# Mutational analysis of a nanobody designed against a CSD domain-containing protein

A leucine in a loop of the target, a cold-shock domain (CSD) protein, is met by three side chains of the starting nanobody at once. The site also includes a set of aromatic residues on the target's strands, a short helical segment and charged residues in the flanking loops. All structures and binding outcomes described here are computational predictions, and none has been measured.

Target sequence: MAGAAAAASKGHVKWFSETKGFGFITKDDGGADVFFHFSVIDTDGFKTLTEGQAVEFDLEEGSLGLSAIHVKKI

Starting nanobody: QLQLVESGGGLVQAGGSMRLSCAASGFTNIYMMGWHRQAPGKQRELVAKIADEYTAYDDSVKGRFTISRDNTKNTVYLQMNSLKVEDTAVYYCAALLWENGRLVTYWGQGTQVTVSS

Co-folded model of the target and the binder:
Amino acid sequence: MAGAAAAASKGHVKWFSETKGFGFITKDDGGADVFFHFSVIDTDGFKTLTEGQAVEFDLEEGSLGLSAIHVKKI
Amino acid sequence: QLQLVESGGGLVQAGGSMRLSCAASGFTNIYMMGWHRQAPGKQRELVAKIADEYTAYDDSVKGRFTISRDNTKNTVYLQMNSLKVEDTAVYYCAALLWENGRLVTYWGQGTQVTVSS
């Protein structure tokens, strides 16, 4: 039982709307895009990300599909 | 106060079409809406979702179902074409919103869709 399932997923921000407060990530390993809300961006400053930003995150099964939490710039 | 009301379900022949609606009353800040379904003896499954211009579908309905949203009314629609008996299920609307500093999901009561051969 490896800890690989606990390892963070990686991807790039597909887009993020500062005015609407959410966006989607394209996972590096493919599959469906991942929703994220600004509140899960792990930073001390303004919770915002730019298109194309490489990120590391944990996957969570949300009510409307895959969501990201603990989203960090990498 | 806060309600999701589904409508449009019923009985339809295989190969037919049906349009579901979900009106979200009392909400002001809906981020994403979607449809789930639960067939007898099966787990509830996400069918389609919409967030702004972004849409996504379960593979089993791709090309047959279309989700759309009327942003002025906080209403989401599911246009279901080329219906199959296996699409028979209770269809539930869901809405994801930001409430009191956290993400919250609200669910409708469901509407029955029955596809007869």

Numbering is sequential along each chain and follows no antibody scheme. The leucine is target Leu64, and its binder partners are Met32 in the first complementarity-determining region (CDR1), Leu46 in the framework and Lys49 in CDR2. Each mutant is made from the best design so far, called the template, and is compared with it.

(1) Glutamine in place of binder Tyr54, with leucine in place of Trp98, is predicted to bind worse. In the template, Tyr54 of CDR2 lies against target Phe24 and Asp33, while Trp98 of CDR3 covers target His37, Phe38 and Ser39. The mutant yields no reliable model of the complex. Lost aromatic surface is a plausible cause, but the effects of the two mutations cannot be separated, and neither is kept.

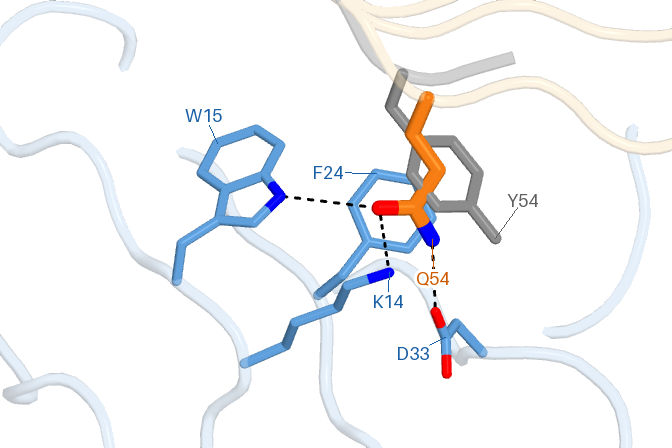
Glutamine (new side chain, orange) in place of binder Tyr54 (old side chain, gray), with target Lys14, Trp15, Phe24 and Asp33 in blue. Each close-up shows one of several predicted models, with close polar atoms joined by dashes; the description keeps to bonds found in a majority of the models.

(2) Once histidine is introduced in place of binder Tyr54, the predicted interaction remains about the same. The imidazole touches target Phe24 and Asp33 as the phenol does, which suggests that a smaller polar ring can serve here. The template is unchanged.

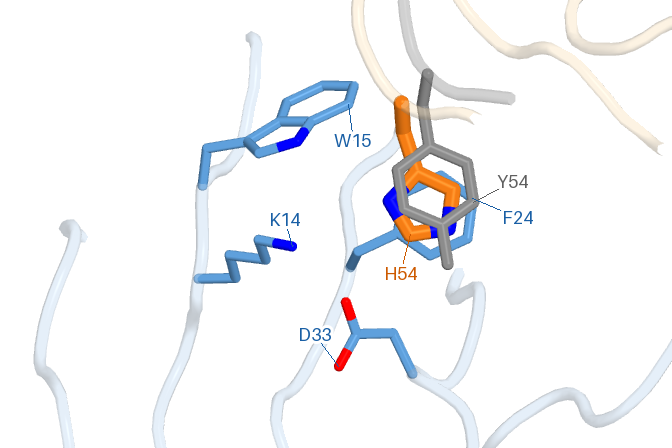
Histidine in place of binder Tyr54, with target Lys14, Trp15, Phe24 and Asp33.

(3) With asparagine in place of binder Tyr31, predicted binding improves. This CDR1 position gives up its packing and hydrogen bond with target His37 and rests instead on target Phe22 and Phe35. Elsewhere, binder Tyr54 gains a hydrogen bond to target Asp33, binder Trp98 reaches target Val40, and binder Leu103 moves from target His37 to Phe35. The smaller residue may let the nanobody settle more favorably on the aromatic face. This mutant becomes the template.

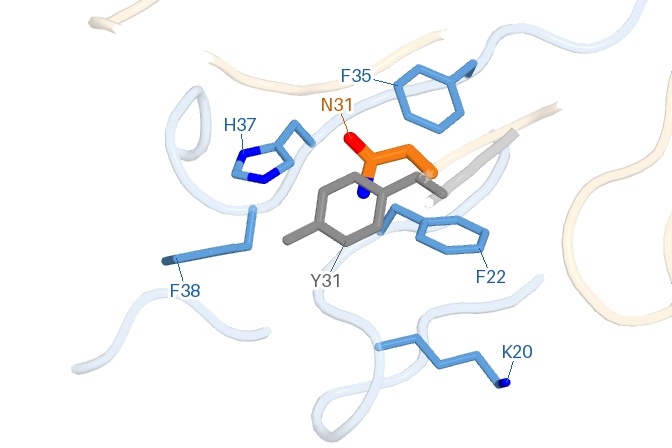
Asparagine in place of binder Tyr31, with target Phe22, Phe35 and His37.

(4) Taken on its own, glycine in place of binder Lys49 is predicted to disfavor binding strongly. The lysine lies along target Leu64 and donates a hydrogen bond to its backbone. Glycine has no side chain for either task, which probably explains why the mutant cannot be placed on the target with confidence. Lys49 stays.

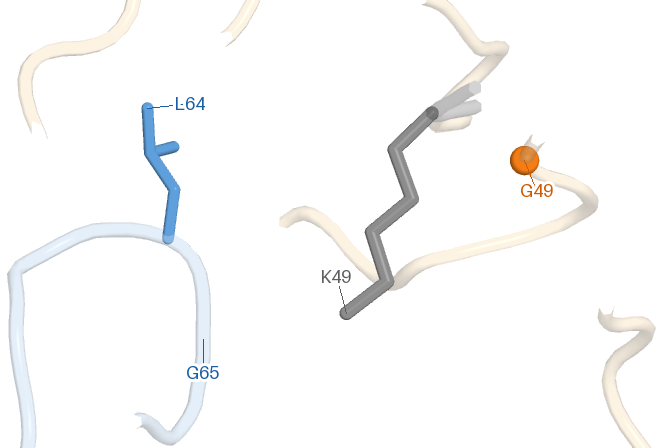
Glycine in place of binder Lys49, with target Leu64 and Gly65.

(5) The mutant with isoleucine in place of binder Met33 and serine in place of Ala51 falls far below the template in predicted binding. Met33 of CDR1 only grazes target Leu64, whereas Ala51 of CDR2 sits against target Phe22 and Phe24. No dependable structure of the complex emerges. A hydroxyl may be unwelcome between the two phenyl rings, or isoleucine may disturb the nanobody's own packing. Both mutations are dropped.

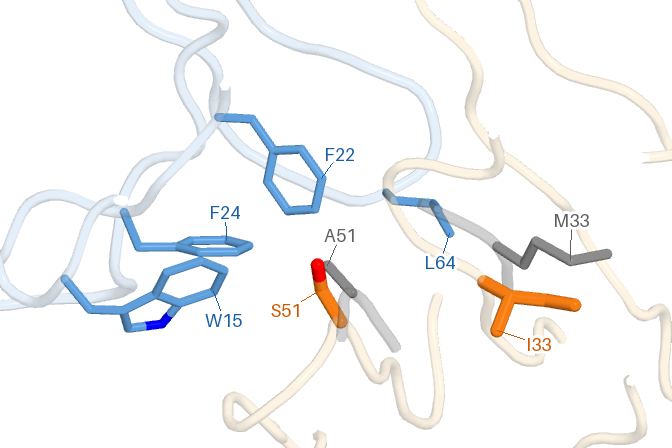
Serine in place of binder Ala51 and isoleucine in place of Met33, with target Trp15, Phe22, Phe24 and Leu64.

(6) For tyrosine in place of binder Trp98, the prediction is worse binding. Tyrosine keeps the contacts with target His37 and Ser39 and adds a hydrogen bond to the serine, but it no longer reaches Val40. The broader indole seems to be worth more against this helical segment than the new polar contact, and Trp98 is retained.

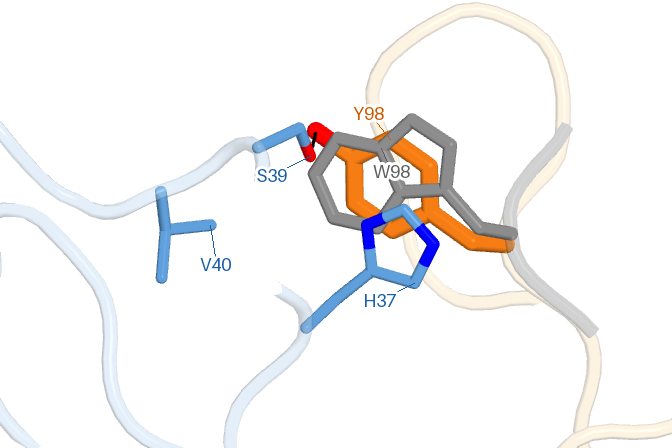
Tyrosine in place of binder Trp98, with target His37, Ser39 and Val40.

(7) Once glutamine stands in place of binder Lys49, the modelled interaction weakens greatly. The binding geometry becomes uncertain, so no substitute can be identified for the lysine's hold on target Leu64. Glutamine can also donate hydrogen bonds, which suggests that the length or charge of lysine matters. The template stands.

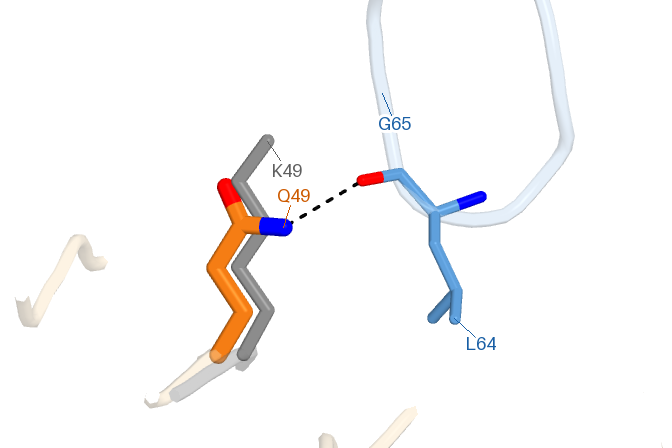
Glutamine in place of binder Lys49, with target Leu64 and Gly65.

(8) With isoleucine in place of binder Met32, predicted binding deteriorates sharply. In the template, the methionine spans target Phe24, Phe35 and Leu64, linking the aromatic face to the loop. The mutant gives no trustworthy complex, perhaps because a shorter, β-branched side chain fits this space poorly, and it is set aside.

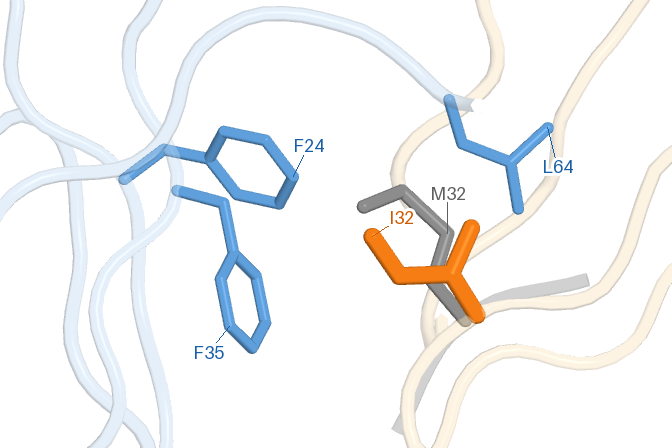
Isoleucine in place of binder Met32, with target Phe24, Phe35 and Leu64.

(9) By itself, leucine in place of binder Met32 appears to disfavor binding in the model. Leucine still meets target Phe35 and Leu64 but loses Phe24. The penalty is milder than that of isoleucine, yet both results suggest that hydrophobicity is insufficient without the flexible, unbranched shape of methionine. Met32 remains.

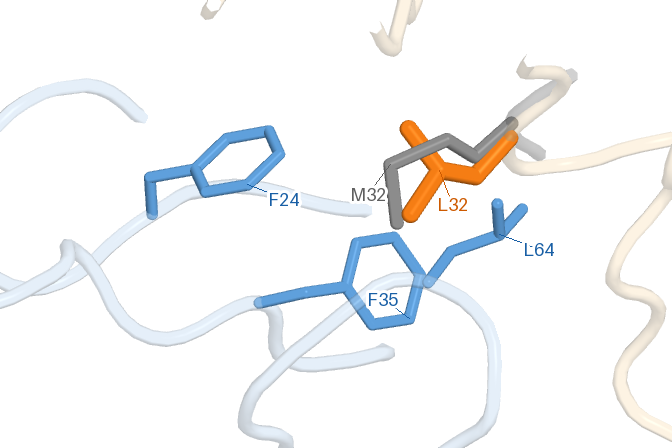
Leucine in place of binder Met32, with target Phe24, Phe35 and Leu64.

(10) The mutant with serine in place of binder Asn31 parallels the template in predicted binding. Serine touches the same target residues, Phe22 and Phe35, so compactness seems more important here than the amide itself. Asn31 is carried forward.

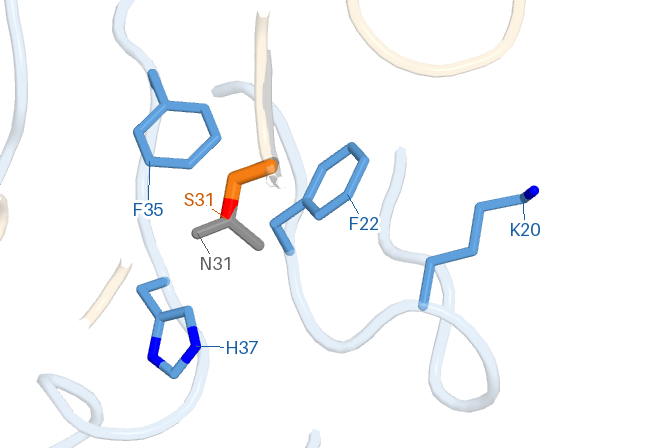
Serine in place of binder Asn31, with target Lys20, Phe22, Phe35 and His37.

(11) For phenylalanine in place of binder Tyr54, the computed outcome is worse binding. The ring stays against target Phe24 and Asp33, but the template's hydrogen bond to Asp33 and its contact with target Trp15 disappear. Since histidine is tolerated in mutant 2, a ring with a polar group probably suits the neighboring carboxylate better than a wholly nonpolar one. The mutation is discarded.

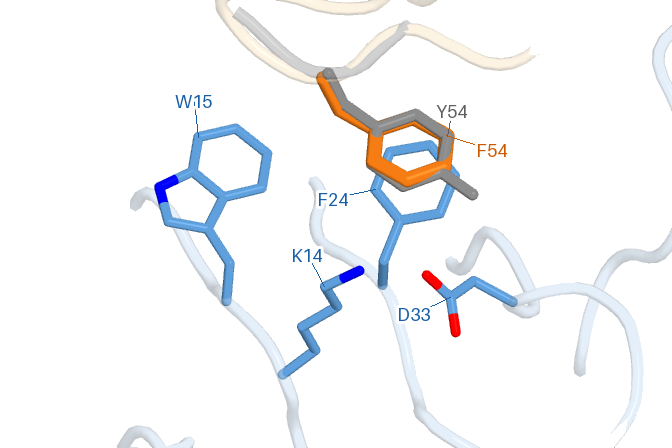
Phenylalanine in place of binder Tyr54, with target Lys14, Trp15, Phe24 and Asp33.

(12) Once isoleucine is introduced in place of binder Leu103, the predicted interaction weakens severely. This CDR3 residue leaves target Phe35 and only brushes Ser67. Binder Leu96 gains a contact with target Leu64, and binder Trp98 a hydrogen bond to target His37, but these do not compensate. Branching close to the backbone may keep the side chain from reaching Phe35. The template is unchanged.

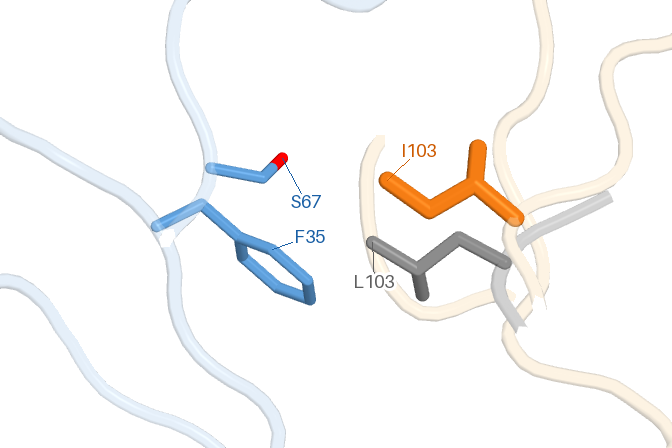
Isoleucine in place of binder Leu103, with target Phe35 and Ser67.

(13) With histidine in place of binder Tyr54 and valine in place of Leu96, predicted binding improves. His54 retains contact with target Trp15, Phe24 and Asp33, though without the hydrogen bond. Position 96 in CDR3 exchanges target Phe35 for Leu64, and binder Met32 loses target Phe24. The neutral result of mutant 2 points toward valine as the source of the gain, but it comes from an earlier template, so the credit stays with the pair. Both mutations enter the template.

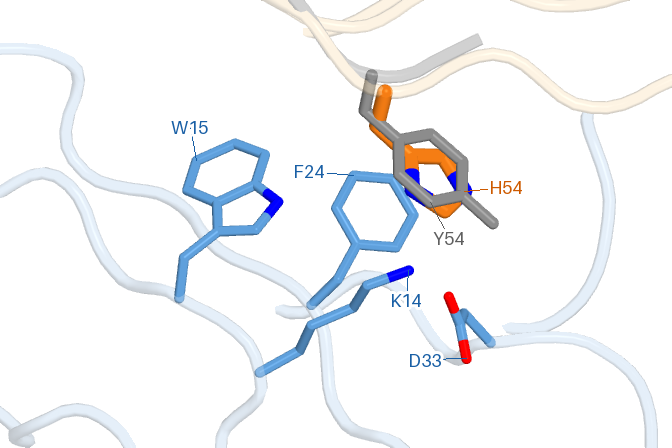
Histidine in place of binder Tyr54, with target Lys14, Trp15, Phe24 and Asp33.

(14) Taken on its own, tyrosine in place of binder Leu103 is predicted to favor binding. Where leucine touches only target Phe35, tyrosine adds His37, Ser67 and Ile69 and forms hydrogen bonds with the target backbone at His37 and Ala68. Binder Ala94 also comes against target Leu64. The ring appears to fill a space between the strands while bringing its hydroxyl within reach of main-chain partners. This mutant becomes the template.

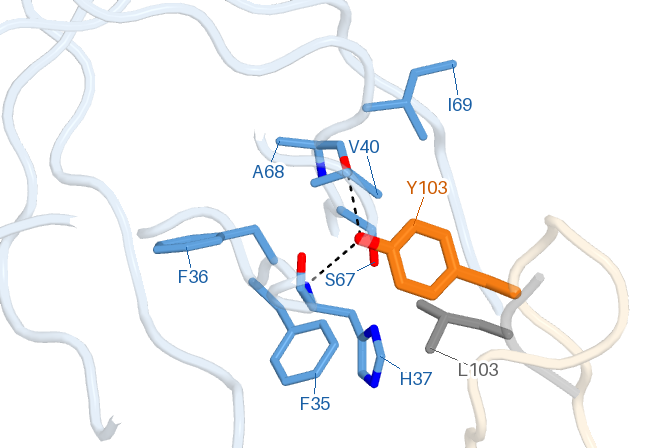
Tyrosine in place of binder Leu103, with target Phe35, His37, Ser67, Ala68 and Ile69.

(15) The mutant with isoleucine in place of binder Met32 and leucine in place of Tyr103 greatly underperforms the template in predicted binding. Ile32 keeps target Phe35 and Leu64, but Leu103 retains only Phe35 and forfeits both backbone hydrogen bonds. Binder Asn31 loses target Phe22, while binder Trp98 gains hydrogen bonds to target His37 and Ser39. Mutants 8 and 14 suggest that both mutations contribute, although the contacts at position 32 reveal no defect. Neither is kept.

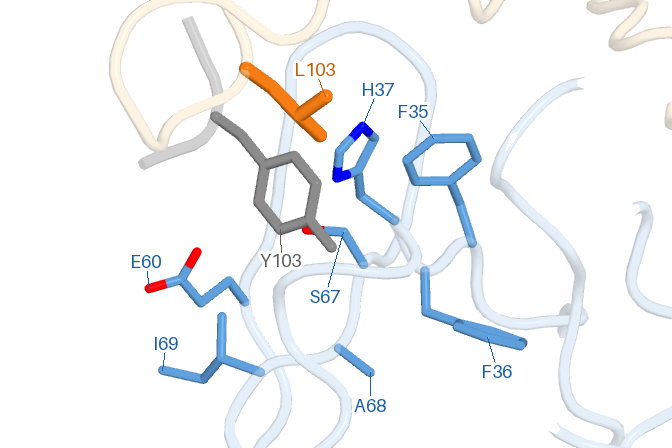
Leucine in place of binder Tyr103, with target Phe35, His37, Ser67, Ala68 and Ile69.

(16) For glutamine in place of binder Asp52, the prediction is no appreciable difference. This CDR2 position loses its salt bridge and packing with target Lys20, keeps Phe22 and gains Trp15, while binder Ala94 parts from target Leu64. The salt bridge may contribute little, or the new contact may offset its loss. Asp52 stays.

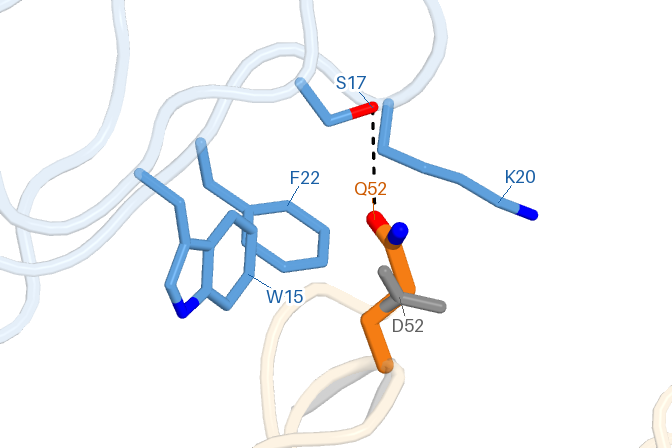
Glutamine in place of binder Asp52, with target Trp15, Ser17, Lys20 and Phe22.

The best design overall is mutant 14, which differs from the starting nanobody in carrying Asn31, His54, Val96 and Tyr103. It is predicted to bind far better than the start, and its interface is modelled with confidence.

Final nanobody: QLQLVESGGGLVQAGGSMRLSCAASGFTNINMMGWHRQAPGKQRELVAKIADEHTAYDDSVKGRFTISRDNTKNTVYLQMNSLKVEDTAVYYCAAVLWENGRYVTYWGQGTQVTVSS

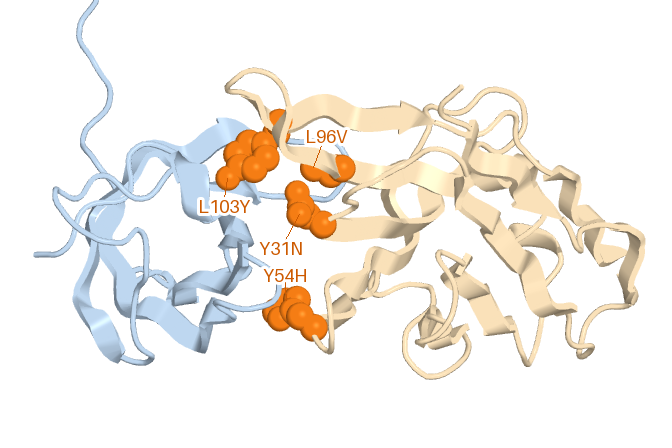
The final complex, with the target in pale blue, the binder in pale orange and the side chains that differ from the start as orange spheres.

The predictions favor a binder that holds the target's Leu64 loop and aromatic face together. Binder Met32, Leu46, Lys49, Ala94 and Val96 surround target Leu64, while binder His36, Thr105 and Trp107 engage the adjacent target Ser63. Among the residues tried, position 49 calls for the long, charged lysine and position 32 for the flexible methionine.

Across the aromatic face and the helix, the predictions favor a compact residue such as asparagine or serine at binder position 31, a polar ring at 54 (histidine when paired with Val96), tryptophan at 98, and tyrosine at 103, where packing combines with hydrogen bonds to the target backbone. Position 52 tolerates the loss of its charge. Ala51 and Met33 are best left alone, although they are tested only together. The changes predicted to harm binding, and so to be avoided, are shorter side chains at 49, branched aliphatic residues at 32, isoleucine at 103, a nonpolar ring at 54 and a smaller ring at 98.